# Shaping a Minibinder for the Ribonuclease P Protein

The target is the protein component of bacterial ribonuclease P, the enzyme that trims the 5′ ends of transfer RNA precursors. The site spans one edge and face of its β-sheet, bordered by basic residues on a helix and nearby loops.

Target sequence: MHATKDDIKATSRLTQQAAFDSLRKTKIRWVSKGFALQAMQATTPSEQLGFCIIASKKTAKSAVLRNRMRRRLRAVALEILPHHAKSGMDYMVVARKDAPTLGIEELRRDMVWCLKRLDLLKDVS

Starting minibinder, 73 residues: QLVNLEMFASDEYYDKLLAAMDGEDEESERIIQRIFEKVMKARLAALNGDPSVKEIRDPEDGDIIRVVGISDQ

Computed backbone of the complex, before any changes:
């Protein structure tokens, strides 16, 4: 194709798009049945690990189911992230609508799997 | 010193986040990054010893983060 002034402008747009596409290809989040896991470089390097859980009333209509879902995700995150996830990262766990119907062992396995797929498990080297 | 954060958001805010988590465009990445940064700033405030930052009520617009402290380890 012909390289002209328009190619220089197109190259600039492609460079921005290429950087964005590279972020997508670097798997920094993984979506499982009951939650999505997102990681980000910790803003305080002296911190070992931080995480948060995000849910809404939409994930379950019953308050009982919502509370159970939160307790399960919290328990799984507290068990898995501090002990198995790489430090120096912060993690966000976003509850999905299937979270209330999944058992705690399935959520545990899925969180470990998410960390594995993201190359965020401790001592994987 | 590990702090859990629970965020209850309006259904609209939550839908925006869920859609962004499945998205592959720049807008989706900006939404996720902004939310993540806001949540981690609230976590830092709680960790830095403000025990009054124990629970932040949802004002119906979804920008509130409910902080659950577990720092007494």
């Amino acid at each position: 194709m012909h390289a002209t002034k328009d190619d220089i402008k197109a190259t600039s747009r492609l460079t921005q798009q290429a950087a964005f596409d590279s972020l997508r290809k670097t798997k920094i989040r993984w979506v499982s049945k009951g939650f999505a896991l997102q990681a980000m470089q910790a803003t305080t390097p002296s911190e070992q690990l931080g995480f948060c859980i995000i849910a809404s009333k939409k994930t379950a209509k019953s308050a009982v189911l919502r509370n159970r879902m939160r307790r399960r995700l919290r328990a799984v995150a507290l068990e898995i992230l501090p002990h198995h996830a790489k430090s120096g990262m912060d993690y966000m766990v976003v509850a999905r609508k299937d979270a209330p119907t999944l058992g705690i062992e399935e959520l545990r396995r899925d969180m470990v799997w998410c960390l594995k797929r993201l190359d965020l498990l401790k001592d994987v080297s | 010193q590990l702090v859990n954060l629970e965020m209850f958001a309006s259904d609209e805010y939550y839908d925006k986040l869920l859609a962004a988590m499945d998205g592959e465009d720049e807008e989706s990445e900006r939404i996720i990054q902004r939310i993540f940064e806001k949540v981690m700033k609230a976590r830092l405030a709680a960790l830095n010893g403000d025990p009054s930052v124990k629970e932040i009520r949802d004002p119906e617009d979804g920008d509130i983060i409910r902080v659950v402290g577990i720092s007494d380890q």

All structures and binding effects described here are computed, and none is measured. Each design alters the incumbent, the best design so far, and is compared with it. Changes carry forward only when a design becomes the incumbent.

## The first strand and the turn between the helices

Problem: What does L2V do in the binder's first strand?

Solution: It is predicted to be deleterious. Binder Leu2 rests against target Leu49, Phe51 and Pro82, whereas the valine design cannot be placed reliably. The shorter side chain may offer too little support in this version of the interface.

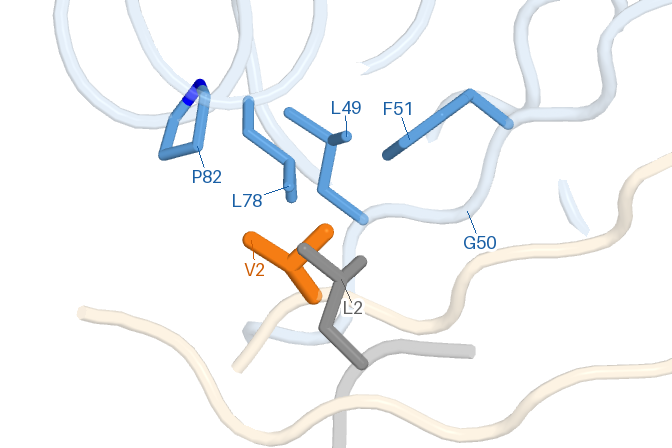
L2V, with the old side chain gray, the new one orange, and target Leu49, Gly50, Phe51, Leu78 and Pro82 blue. Only one of the repeated predictions is pictured each time, with dashes for its possible hydrogen bonds; the discussion ignores those that don't recur across predictions.

Problem: How does E24Q, in the loop between the binder's helices, fare together with E27L in the second helix?

Solution: The pair is disfavored by the calculation, and the binding mode becomes uncertain. Both changes remove negative charge, but neither glutamate touches the target consistently in the incumbent, so the contacts do not explain the result.

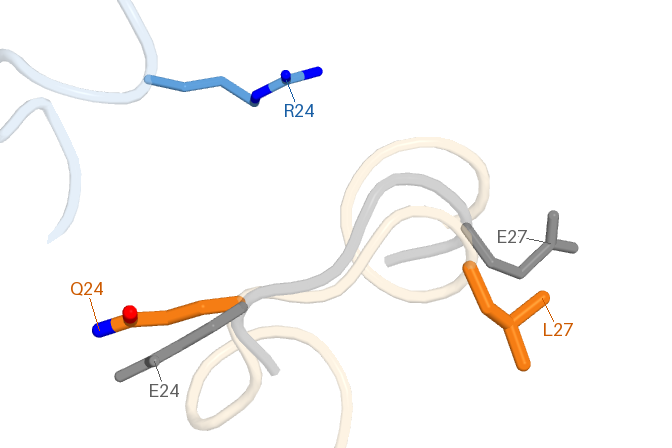
E24Q and E27L, shown with target Arg24.

Problem: What if D25W puts a large aromatic ring in that loop?

Solution: The predicted effect is deleterious. Binder Asp25 has no lasting partner on the target, and the tryptophan design yields no dependable complex, leaving the cause open.

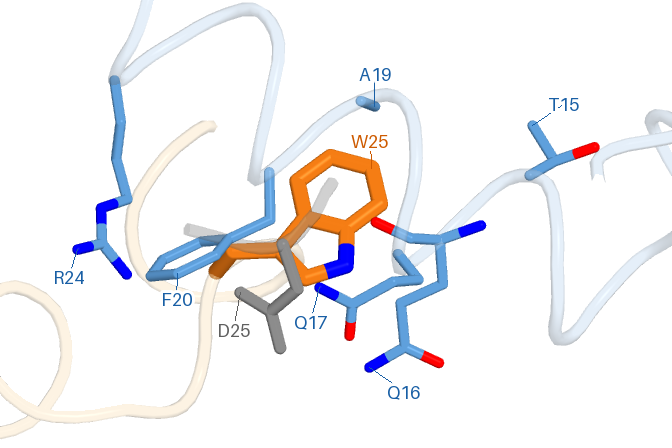
D25W, with target Thr15, Gln16, Gln17, Ala19, Phe20 and Arg24.

## Around the target's arginines

Problem: F8Y adds a hydroxyl to a ring on the first strand. Does it matter?

Solution: It is predicted to be neutral. Binder Phe8 lies against target Arg70, and tyrosine keeps that contact while adding a hydrogen bond to the arginine. Elsewhere, binder Phe36 loses touch with target Ala39. An extra hydrogen bond need not improve a design.

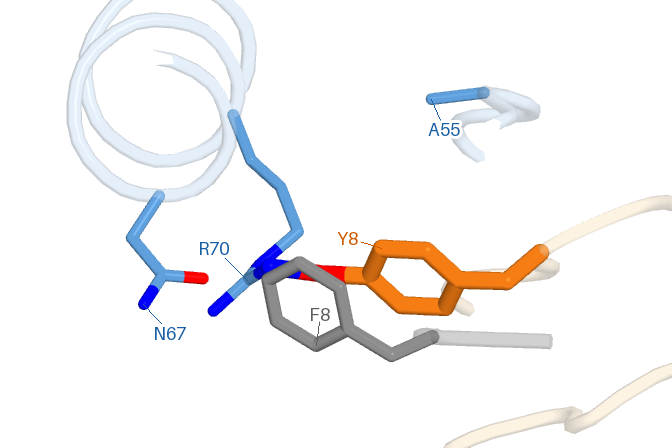
F8Y, with target Ala55, Asn67 and Arg70.

Problem: What follows from M21Y in the first helix, combined with D25M in the loop?

Solution: The calculation disfavors the combination. Binder Met21 nestles against target Arg29 and Ala36, and its backbone hydrogen-bonds to that arginine, while binder Asp25 makes no steady contact. A rigid ring may fit less easily than flexible methionine, but the new placement is uncertain and neither change is tested alone.

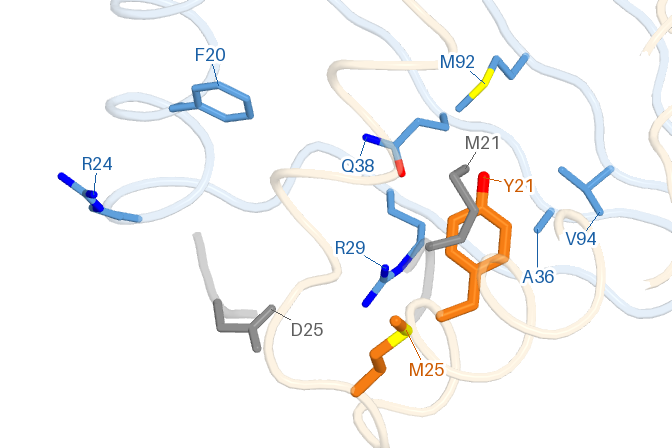
M21Y and D25M, with target Phe20, Arg24, Arg29, Ala36, Gln38, Met92 and Val94.

Problem: Back on the first strand, what happens when F8D trades the ring for an acid?

Solution: This is strongly favored by the calculation and becomes the incumbent. Binder Asp8 forms a salt bridge with target Arg70, where phenylalanine only packed. Since tyrosine's hydrogen bond brings no advantage, the negative charge is probably what counts.

The surroundings adjust too. Binder Val3 gains a backbone hydrogen bond with target Leu49, and binder Met21 and Ile35 reach target Gln38 and Ile54, respectively. The salt bridge from binder Asp22 to target Arg96 is lost.

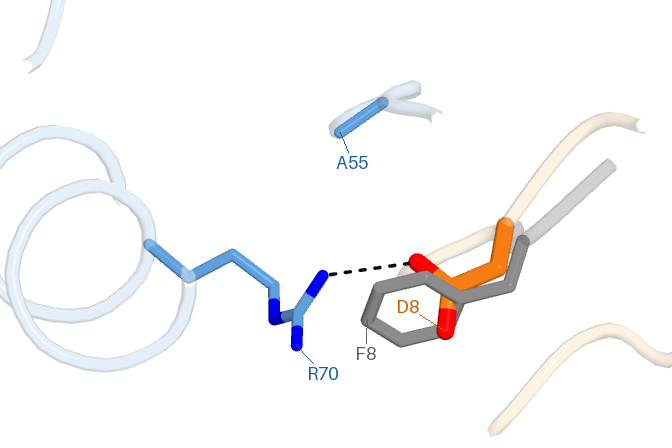
F8D, with target Ala55 and Arg70.

## The face of the sheet

Problem: How does the second helix respond to I35T?

Solution: The change is predicted to be beneficial and joins F8D in the incumbent. Binder Ile35 touches target Ile54 and Met92, while the smaller, more polar threonine keeps only Met92. Binder Asp11 gains a hydrogen bond to target Ser56, and binder Phe36 loses its packing against target Gln38, Ala39 and Met92. The binder may settle differently, though the contacts give no clear reason for the gain.

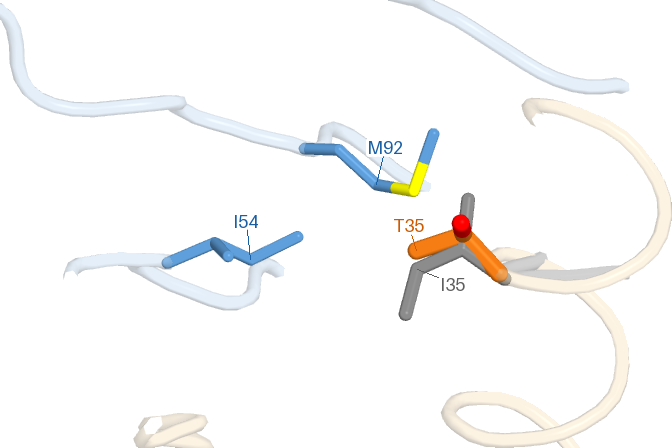
I35T, with target Ile54 and Met92.

Problem: What about L5K in the first strand together with L18F in the first helix?

Solution: The pair is strongly disfavored by the calculation, and no trustworthy arrangement emerges. In the incumbent, binder Leu5 pairs its backbone with target Phe51 and Ile53 and covers target Cys52, while binder Leu18 meets target Val94. Burying a lysine charge at the strand junction could be costly, but this design cannot separate the two changes.

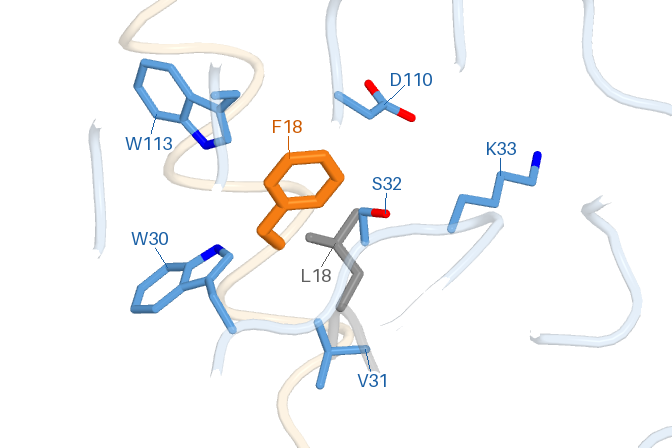
L18F, with the old binder laid onto the new pose, and target Trp30, Val31, Ser32, Lys33, Asp110 and Trp113.

Problem: E29D shortens an acid on the second helix. What is the effect?

Solution: The prediction is neutral, so the incumbent stays. Either acid forms a salt bridge with target Arg29, suggesting some latitude in length. Binder Phe36 regains target Gln38, Ala39 and Met92, without a net benefit.

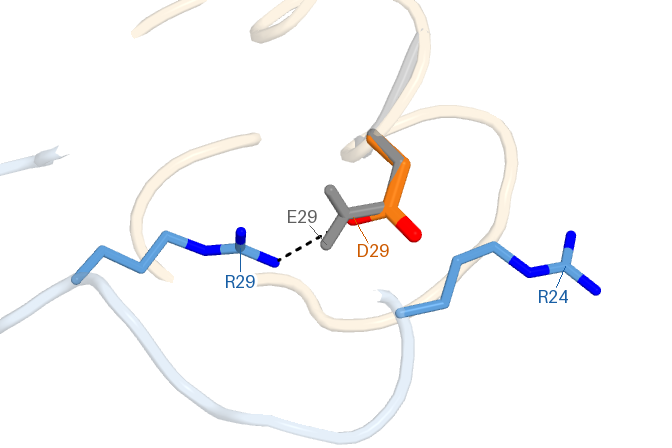
E29D, with target Arg24 and Arg29.

Problem: What does L18F do by itself?

Solution: It is predicted to be deleterious. The ring keeps leucine's contact with target Val94 and adds target Arg96, and binder Arg43 gains a hydrogen bond to target Thr44. However, binder Tyr14 loses packing against target Ala55 and Lys58, as does binder Leu17 against target Val94. The added bulk may displace its helical neighbors. The penalty is smaller than for the pair, which suggests that L5K adds harm there.

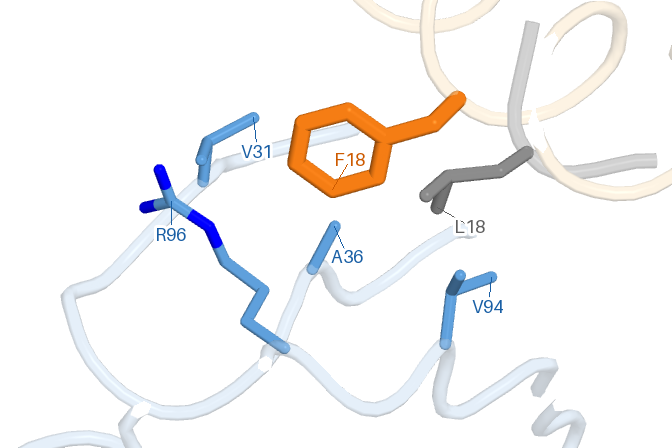
L18F, with target Val31, Ala36, Val94 and Arg96.

Problem: Suppose I32D places an acid on the second helix, near target Arg29. What then?

Solution: The calculation strongly disfavors it. Binder Ile32 lies against target Arg29 and Gln38, and with aspartate the complex is no longer well defined. Isoleucine probably shields the nonpolar portions of those side chains, a role for which a short, strongly hydrated acid is poorly suited.

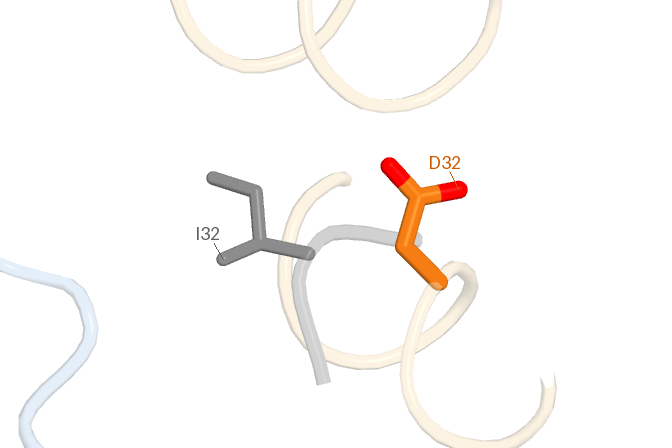
I32D, with the old binder laid onto the new pose and no target residue near enough to draw.

## The chain termini and the second helix

Problem: Does Q73G, at the binder's C-terminus, make a difference?

Solution: It is predicted to be neutral. Neither glutamine nor glycine engages the target persistently, consistent with a position outside the interface.

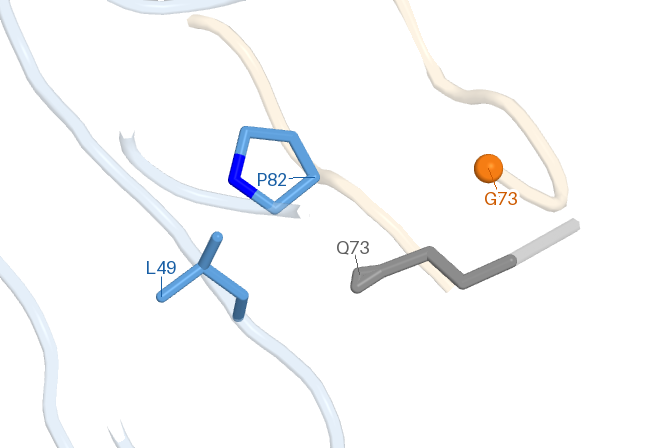
Q73G, with target Leu49 and Pro82.

Problem: How do Q1N at the N-terminus and F36I in the second helix fare together?

Solution: They are favored by the calculation, and both enter the incumbent. Binder Gln1 pairs with the backbone of target Leu49, whereas Asn1 makes a backbone hydrogen bond to target Gln48. Binder Phe36 touches target Met40 and Asp90, whereas Ile36 sits among target Gln38, Met40 and Met92.

Binder Val39 also reaches both methionines, while binder Arg43 loses a hydrogen bond to target Gln48. A compact aliphatic side chain may seat the helix better, although neither change can be credited alone.

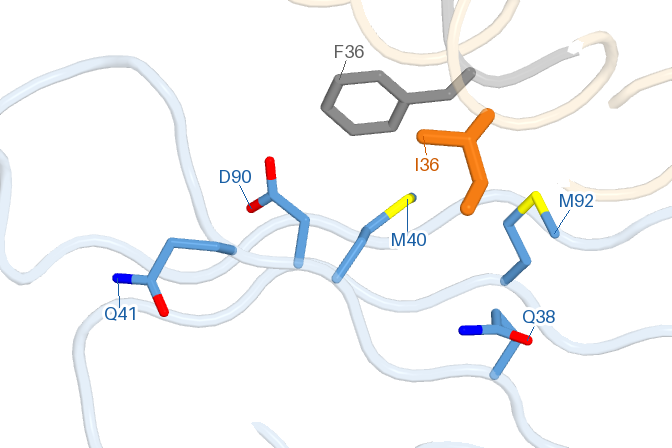
F36I, with target Gln38, Met40, Gln41, Asp90 and Met92.

Problem: What does L2V do in this incumbent?

Solution: Here the predicted effect is neutral, and leucine stays. Binder Leu2 contacts target Leu49 and Phe51, while valine contacts target Phe51, Leu78 and Pro82. Binder Asn1 also gains backbone pairing with target Leu49. The same change is deleterious in the starting design, so the intervening changes may make the interface more tolerant.

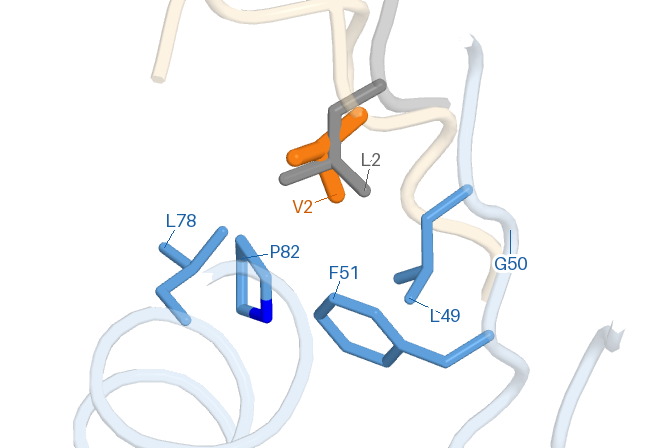
L2V, with target Leu49, Gly50, Phe51, Leu78 and Pro82.

## The polar rim

Problem: What results from E6N in the first strand along with Y14Q in the first helix?

Solution: The pair is predicted to be strongly deleterious, leaving the binder without a reliable placement. Binder Glu6 forms salt bridges with target Arg70 and Arg74. Binder Tyr14 fits against target Ala55, Ser56, Lys58 and Thr59, and hydrogen-bonds to target Thr59 and the Ala95 backbone. Asparagine lacks the charge and glutamine lacks the ring, so either loss, or both, could be responsible.

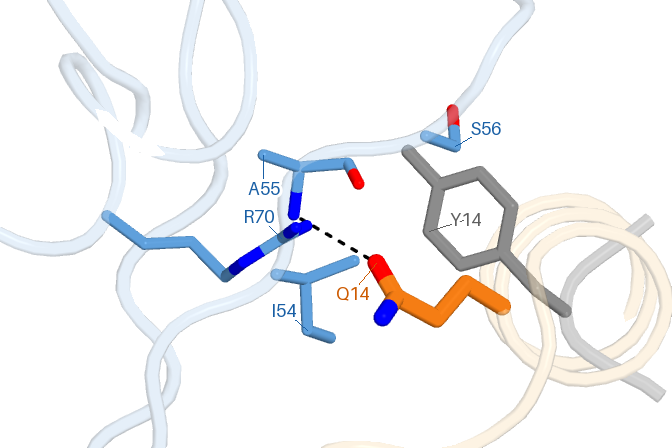
Y14Q, with the old binder laid onto the new pose, and target Ile54, Ala55, Ser56 and Arg70.

Problem: How does E26D, early in the second helix, compare?

Solution: It is neutral in the calculation and is not kept. The charge is preserved, and neither acid holds a steady contact with the target.

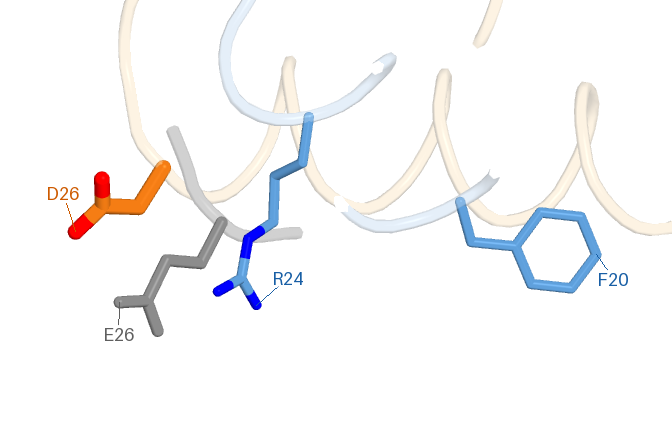
E26D, with target Phe20 and Arg24.

## The whole interface

The best design carries Q1N, F8D, I35T and F36I. It is strongly favored over the start by the calculation, and its interface is predicted with confidence.

Its sequence: NLVNLEMDASDEYYDKLLAAMDGEDEESERIIQRTIEKVMKARLAALNGDPSVKEIRDPEDGDIIRVVGISDQ

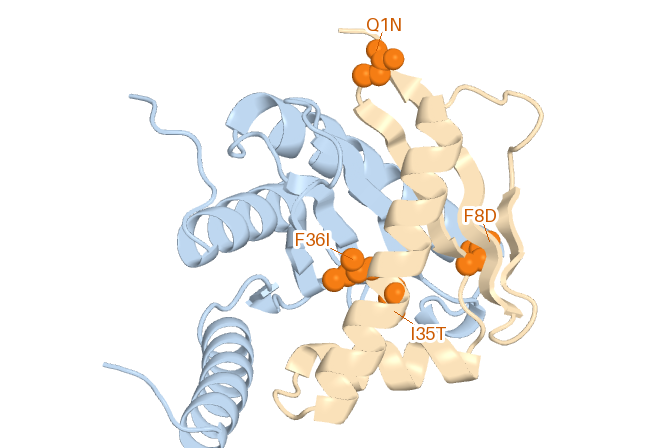
The whole final complex, with the target pale blue, the binder pale orange, and side chains that differ from the start as orange spheres.

The predictions favor a binder strand that pairs with the backbone of target Phe51, Ile53 and Ala55. That strand does best with nonpolar side chains at positions 2 and 5 and acids at 6 and 8. Both acids meet target Arg70, and binder Glu6 also reaches target Arg74. Binder Asp8 gives the clearest gain from a single change.

Across the sheet, the favored binder keeps Tyr14 against the target's loop, with Leu17, Leu18 and Met21 around target Val94. Its second helix offers either acid at position 29, a hydrophobic Ile32, a small Thr35, and Ile36, whose support comes only from a paired change.

The predictions argue against an acid at binder position 32, a bulky ring at 18, and probably a charge at 5. They also counsel care across binder positions 24 to 27, where every design that removes an acid is disfavored and Glu24 forms a salt bridge with target Lys27 in the final model. Overall, they favor acids facing the target's basic rim and moderately sized, mostly nonpolar side chains over its sheet.